# Side chains at the interface of a minibinder and a metal uptake regulator

The target, an Fe2+/Zn2+ uptake regulation protein from Nostocales (possibly one domain of it): MKKQASEIVQILKSKGLRVTPQRFAVYSNLLNRQDHPTAEQILISLNQDSPTSSQATIYSSLQALRDVGLVREVLLDEGVCRYDANIASHHHFRCNKCGSIEDIDWQQVEGISFKGLRSGLTVDNYELTVRGVCDSCQN

The starting binder, a helical protein of 92 residues: PSEAEMLMEIFDMMMEQLKEMFPGVPPENAELFMEQFEELMQEFEEHMQLVQRIEESEEEDEDDEELFDDAFEELIDVFEEVEEKIEKLLQQ

Here is the predicted structure of the unmutated complex.
């Protein structure tokens, strides 16, 4: 269900953020998608035709949203930062052929063991990236 | 996007929310609902005029972004007041 404009305003305010047009637009865009876009893909989506505003402003908005816990970075490919408004713990599937990214619910992966970690470590959370070939890319 | 296109998209979301609230407004309160709708439209038009002046400027000014953000906060304040008043119309 799509979040209402007033809900987005209240969420931003509840985290202590000034509600600016860029922050509203970026957060709203991320809430309505599951493809884990890059900053450039967010900018293109907001423009509908071509980028016309500063990418620095988009990055600034993403940083502000990340700093308050509304958006997180997803590092699935080397050197490429992607963003997700779904901050609940979950895993990802990445297709090696088309590059599509699909969320995997945390409970769908069971039986993970950390016995091989050195004894001085405390594990608070983990996330998996599962790589393979999606059904669309199979013959 | 241009600031004007971004503002329009955000305003469309506000208006869609208000339109979704209208079916719950008793018929005797429909005129009061429309008055709130018009108040938000007026504030949006004022904000859009500011945005268009900033976009038509040949010189970028760092103070322009702050003016845009300040005007947007005023639009948000009006939107919240409008929504609150309409919520009261739904409960009466």
């Amino acid at each position: 269900m799509k979040k209402q404009a007033s809900e987005i305003v209240q969420i931003l305010k509840s985290k202590g953020l000034r509600v600016t047009p860029q922050r509203f637009a970026v957060y709203s865009n991320l809430l309505n998608r599951q493809d884990h876009p890059t900053a450039e893909q967010i900018l293109i989506s907001l423009n509908q035709d071509s980028p016309t505003s500063s990418q620095a402003t988009i990055y600034s908005s993403l940083q502000a949203l990340r700093d308050v816990g509304l958006v997180r970075e997803v590092l699935l490919d080397e050197g490429v930062c992607r963003y997700d408004a779904n901050i609940a713990s979950h895993h990802h599937f990445r297709c090696n052929k088309c590059g599509s990214i699909e969320d995997i619910d945390w409970q769908q992966v069971e039986g993970i063991s950390f016995k091989g970690l050195r004894s001085g470590l405390t594990v608070d959370n983990y996330e998996l990236t599962v790589r393979g070939v999606c059904d669309s890319c199979q013959n | 996007p241009s600031e004007a296109e971004m503002l329009m998209e955000i305003f469309d979301m506000m208006m869609e929310q208000l339109k979704e609230m209208f079916p719950g407004v008793p018929p005797e309160n429909a005129e009061l609902f429309m008055e709130q709708f018009e108040e938000l439209m007026q504030e949006f038009e004022e904000h859009m005029q500011l945005v268009q002046r900033i976009e038509e400027s040949e010189e970028e000014d760092e103070d322009d972004e702050e003016l845009f953000d300040d005007a947007f906060e005023e639009l948000i304040d009006v939107f919240e007041e409008v929504e609150e008043k309409i919520e009261k119309l739904l409960q009466q």

The site comprised the target's first helix (A5 to K13), the loop from R18 to T20, the helix from P21 to S28, and the stretch from L46 to S53. The binder met it with helices 1 and 3.

None of these binders was made or assayed, so all structures and binding effects are predictions. Each trial made replacements in the current lead, the best design up to that point, and was compared with it.

## Helix 3 and the target's R18 loop

Trial 1, E5W and E73Y, was predicted to weaken binding greatly. In helix 1, E5 had only grazed target N47, whereas E73 in helix 3 had lain against target R18 and formed a salt bridge with it. The variant could not be placed reliably on the target. Tyrosine lacks the charge for that bridge, a plausible cause, although the bulky tryptophan may also have mattered.

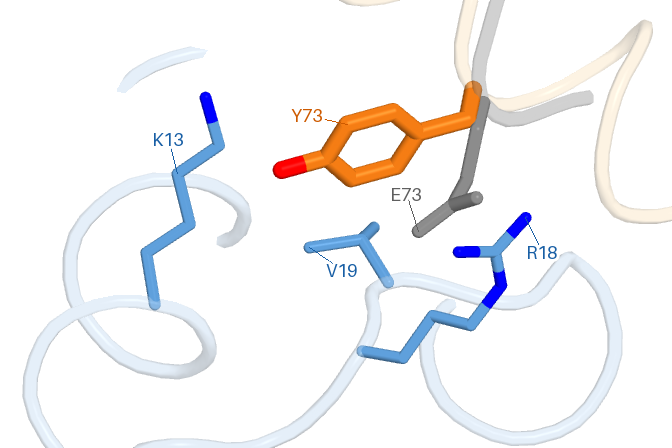
E73Y near target K13, R18 and V19, with the old side chain gray, the new one orange and target residues blue. These views use one predicted model apiece and draw its polar contacts as dashes; the text goes by what most predictions agree on, which may be fewer bonds.

In trial 2, with P1Q, E9Y, D69Y and E73Y, computed binding again fell steeply. Binder P1 had rested on target N47, E9 had brushed L46, and D69 had touched R18 and T20. No dependable complex emerged. Exchanging two acids near target R18 for large neutral rings may have cost electrostatic attraction, room, or both.

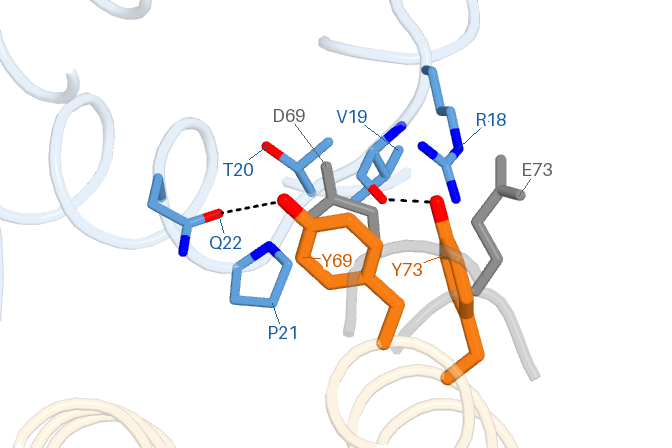
D69Y and E73Y beside the target stretch from R18 to Q22.

Trial 3, D69L and I76V, ranked better and became the current lead. L69 touched target R18 and T20, as the aspartate had. Since D69 had made no salt bridge there, a nonpolar side chain may have covered that surface with less cost in shedding water. The smaller V76 kept target V9 but lost V19. Binder E80 gained contact with target K13, and E83 traded its hydrogen bond to S6 for simple contact. Neither replacement was tested alone.

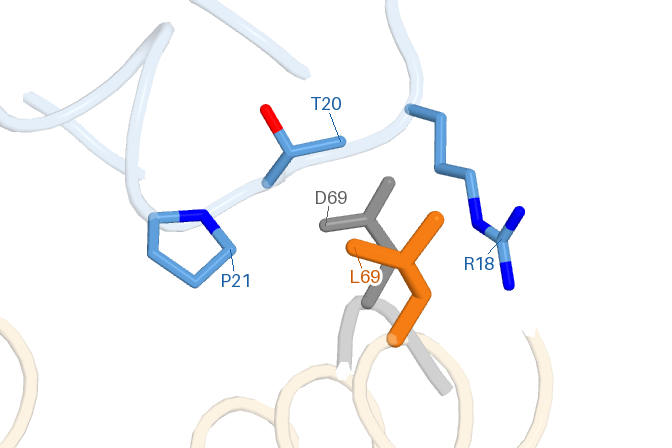
D69L with target R18, T20 and P21.

## Along the length of helix 1

Predicted affinity was lower in trial 4, which combined M6L, Q17N, G24E and Q36R. Binder M6 had reached target P21, Q22, A25 and T52, but the shorter, branched leucine reached only P21 and Q22. N17 kept glutamine's contact with target Q4 and its hydrogen bond to the A5 backbone, but lost those to S6, which bonded to binder E83 instead. Binder positions 24 and 36 had no lasting target contact before or after. No single replacement could be blamed.

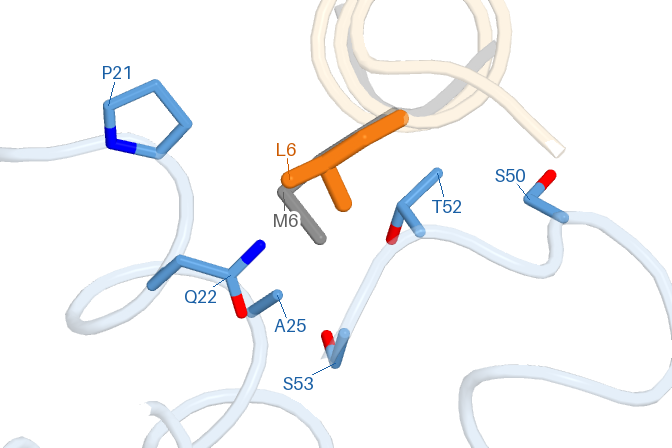
M6L among target P21, Q22, A25 and T52.

Trial 5, S2E and E5D, left computed binding essentially unchanged, and the current lead stayed. Binder S2 had skimmed target P51 and T52, and E2 settled against P51. E5 had skimmed S50 and T52, and the shorter D5 lost touch. These small changes at the rim either mattered little or offset each other.

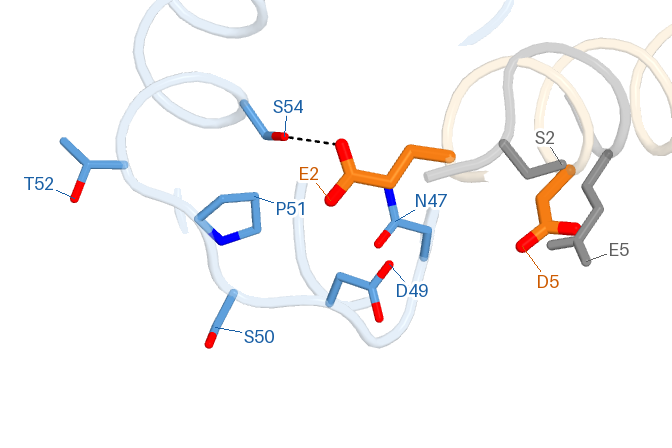
S2E and E5D near target S50, P51 and T52.

The replacements of trial 6, Q17M, D70E, V76L and D77N, were computed to be highly unfavorable, and gave no trustworthy bound structure. Methionine could not reproduce the hydrogen bonds from binder Q17 to target A5 and S6. In helix 3, asparagine removed the charge that D77 had paired with target K13. D70E lengthened a partner of target R18, and V76L added bulk against V9. Lost polar pairing was a reasonable, unproven explanation.

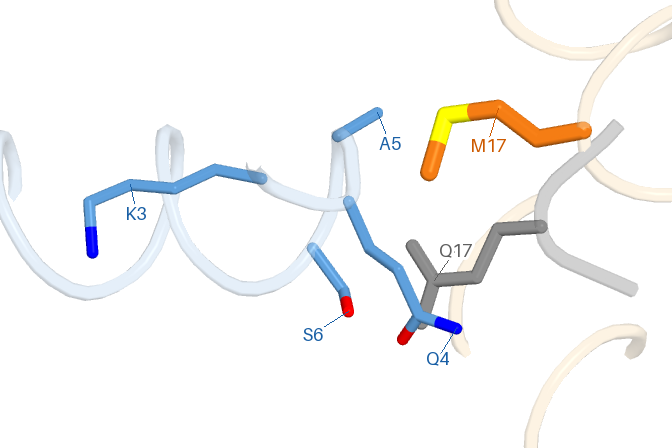
Q17M beside target Q4, A5 and S6.

## Facing the target's first helix

Trial 7 introduced E73D, D77N, F79H and E83Y into helix 3 and ranked far worse. D73 retained the salt bridge to target R18 but no longer lay against that side chain, while N77 reduced the bridge with target K13 to a hydrogen bond. H79 still touched target A5 and S6, and Y83 still touched S6, but binder Q17 lost its bond to the A5 backbone. Most partners thus survived, suggesting that charge and closeness of fit mattered beyond mere contact.

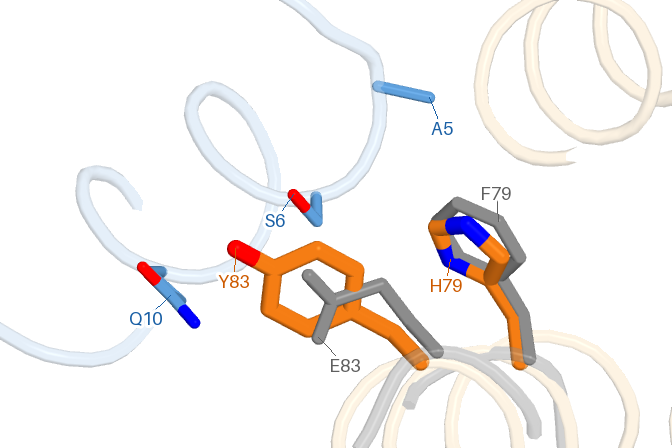
F79H and E83Y facing target A5, S6 and Q10.

Computed binding went up in trial 8 with S2P, E5V, Q17N and E55A, all of which were carried forward. V5 sat against target T52, which glutamate had only grazed, and valine suits the methyl group of a threonine. P2, like serine, lightly touched target P51 and T52, and A55 stayed outside the interface. Binder M13 lost contact with target S28.

This time N17 preserved glutamine's hydrogen bonds to target A5 and S6. The same replacement had behaved differently in trial 4, so its effect apparently depended on the rest of the binder.

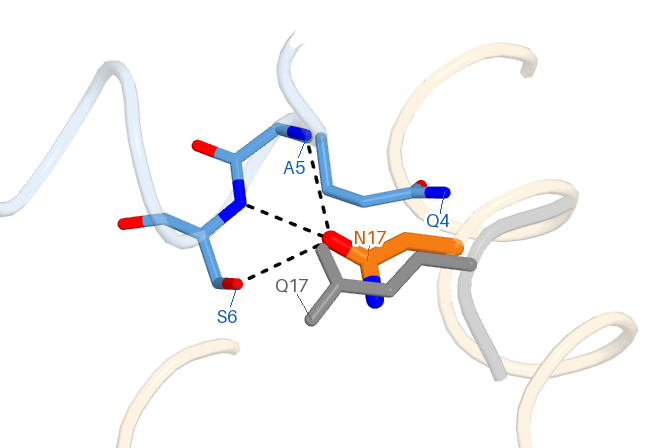
Q17N with target Q4, A5 and S6.

Trial 9, with M6L, L69V, F79Y and E80H, was predicted to weaken binding severely, and no binding geometry could be assigned with confidence. Binder E80 had touched target V9 and formed a salt bridge with K13, which a mostly neutral histidine would not maintain. The other replacements shortened the side chains facing target P21 and T20 and added a hydroxyl near A5 and S6. Their separate effects were unknown.

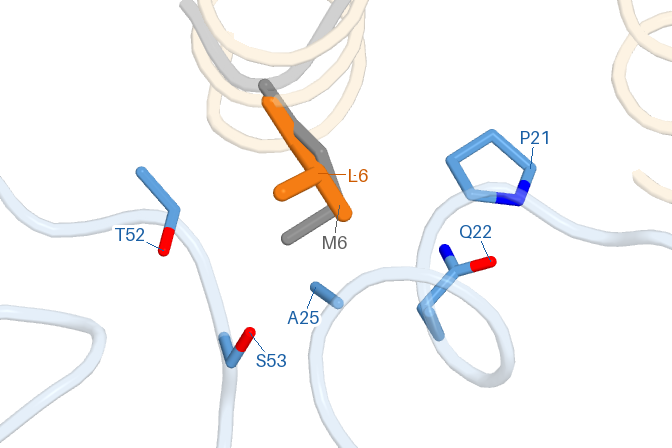
M6L near target P21, Q22, A25 and T52.

## The rim and its surroundings

With E3D and K85L, trial 10 ranked much worse. Neither binder position had held a persistent target contact, yet the variant could not be reliably positioned. The contacts did not explain this result. Aspartate favors helices less than glutamate does, and exposed leucine can be costly, but an effect on the binder's fold was only conjecture.

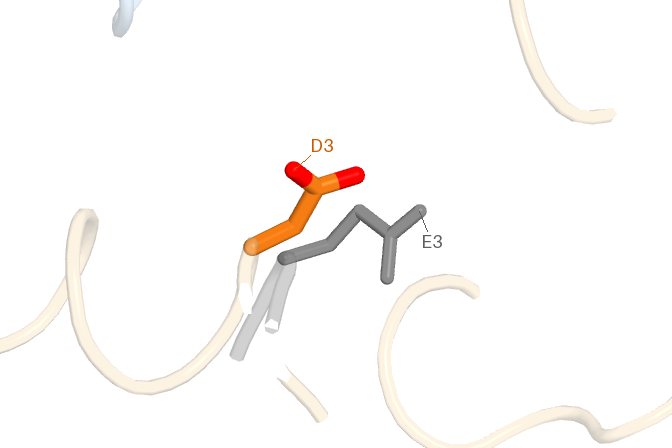
E3D, with no target residue close enough to be drawn.

Trial 11 paired E9R with F68Y; predicted affinity was higher, and this design became the current lead. Binder E9 had scarcely reached target T52, whereas R9 formed hydrogen bonds to T52 and the backbone of L46. Arginine is long and donates hydrogen bonds, so it can engage a backbone carbonyl as a charged glutamate cannot. Y68 kept phenylalanine's contact with target P21. Binder V5 gained target S50, and M6 lost Q22. The new bonds offered the likeliest explanation, though R9 was not tested without Y68.

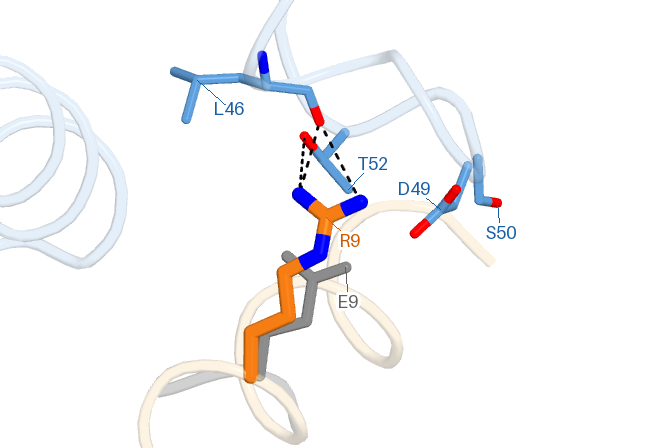
E9R beside target L46, D49, S50 and T52.

## Around target T20, P21 and F24

Computed binding dropped sharply in trial 12, which brought together N17M, L69F, E73A and V76L. No credible complex was obtained. As in trial 6, methionine removed the amide that bonded to target A5 and S6, and leucine enlarged the residue facing V9. Alanine also removed a salt bridge to target R18, while phenylalanine put a large ring beside R18 and T20. Any of these could have contributed.

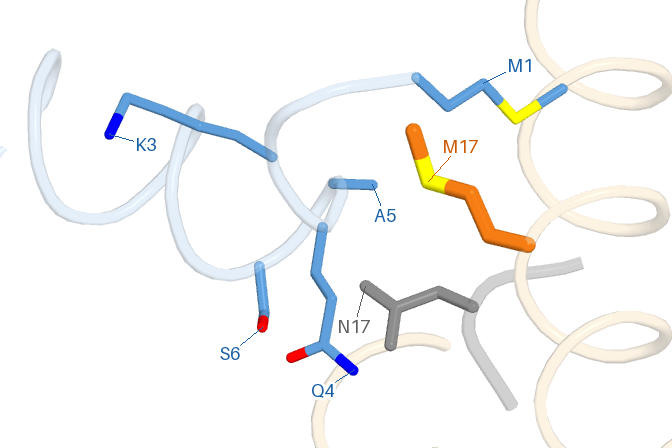
N17M beside target Q4, A5 and S6.

Trial 13, M6L and E83V, ranked about level with the current lead and was not kept. L6 held target P21 and T52 and exchanged A25 for Q22. V83 touched target S6, as glutamate had, and binder R9 lost its hydrogen bond to T52. Leucine therefore seemed tolerable at position 6, a reason not to pin the losses of trials 4 and 9 on it alone.

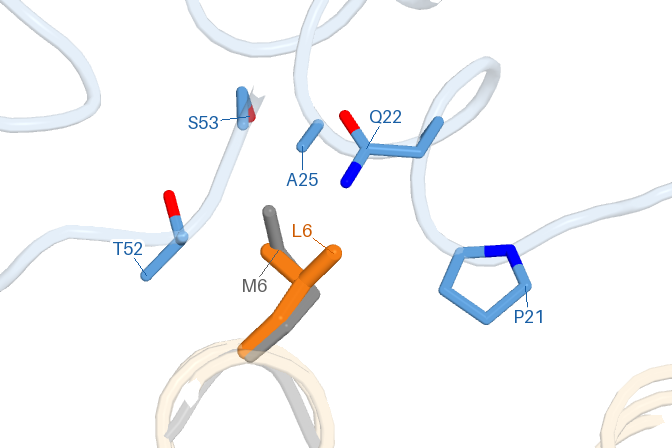
M6L with target P21, Q22, A25 and T52.

In trial 14, I10T, L69I, F72L and E73S were computed to be strongly unfavorable, leaving the bound arrangement uncertain. Binder I10 had covered target P21 and F24, F72 had spanned V19, T20 and P21, and L69 had touched R18 and T20. Shrinking or reshaping these side chains probably loosened the nonpolar center, while serine gave up E73's salt bridge to target R18.

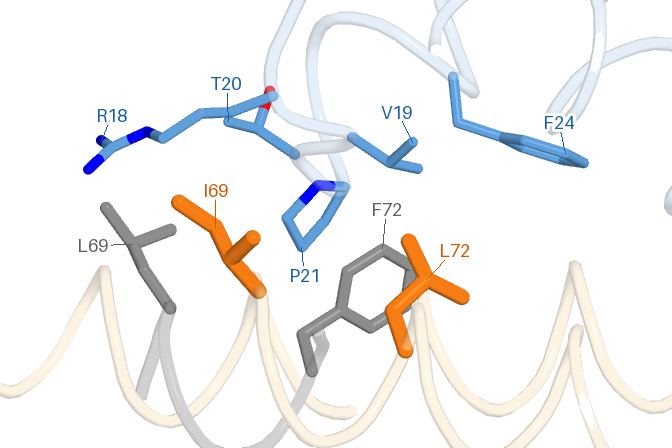
F72L and L69I facing target R18, V19, T20 and P21.

Predicted affinity was far lower in trial 15, with M6E, F72Y, D77Y and E83H. E6 kept target P21 and formed a hydrogen bond to Q22, but lost A25 and T52. Y77 lost the salt bridge to target K13. Y72 and H83 kept their predecessors' partners, yet binder I10 came away from target P21, and L69 from R18 and T20. Added polarity in the center may have disturbed the surrounding fit.

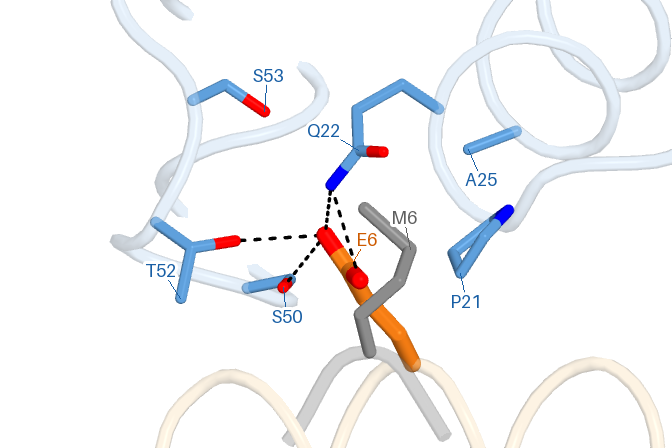
M6E near target P21, Q22, A25 and T52.

Trial 16, L7A and M13Q, was predicted to weaken binding. Q13 still touched target F24 and added a hydrogen bond to S28, while binder position 7 had no regular target contact in either form. Methionine may have suited the aromatic ring better than an amide did, or losing L7 may have unsettled the binder. The added hydrogen bond did not ensure a better design.

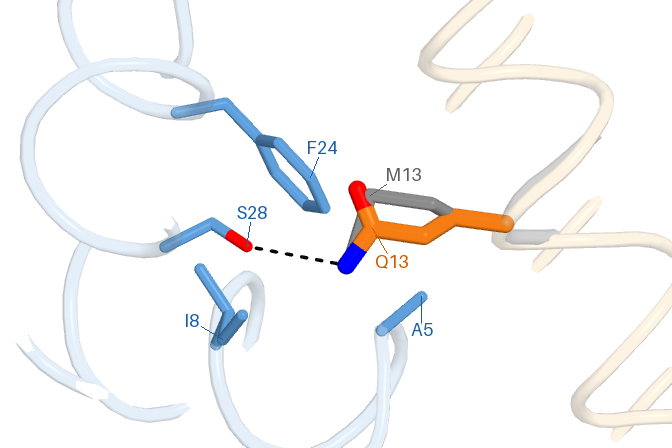
M13Q with target F24 and S28.

## What this target wants

The best design was that of trial 11, which ranked far better than the start and had a confidently predicted interface. It carried S2P, E5V, E9R, Q17N, E55A, F68Y, D69L and I76V.

Its sequence: PPEAVMLMRIFDMMMENLKEMFPGVPPENAELFMEQFEELMQEFEEHMQLVQRIAESEEEDEDDEELYLDAFEELVDVFEEVEEKIEKLLQQ

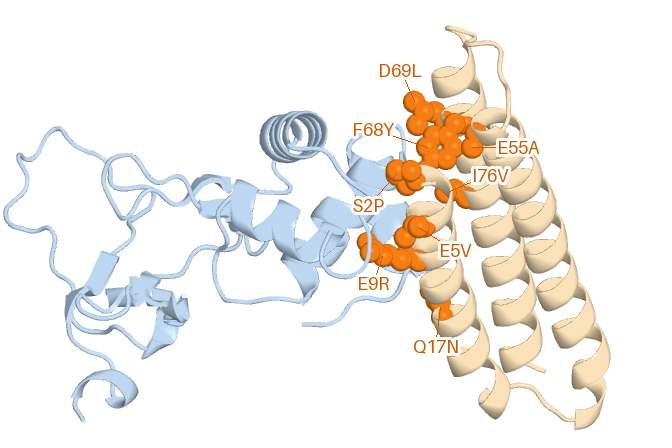
The final complex, with the target pale blue, the binder pale orange and side chains that differ from the start as orange spheres.

The predictions favored a largely nonpolar center, with binder M6, I10, M13, Y68, L69 and F72 covering target V19 to P21, F24 and A25. Binder V76 and F79 extended that surface to target V9 and A5.

Around it, they favored acids facing the target's basic residues: binder E66, D70 and E73 for R18, and D77 and E80 for K13. They also favored an amide at binder position 17 for target A5 and S6, arginine at 9 for the L46 backbone and T52, and a small nonpolar residue at 5 for T52. Binder positions 2 and 83 appeared more permissive.

Because replacements always came in groups, the warnings are inferences. The predictions argued against shortening or neutralizing E73, neutralizing D77 or E80, removing the amide at 17, placing aromatic rings at 69, and putting polar side chains at 6, 10 or 13. They also cautioned against assuming that binder residues outside the interface could be changed freely.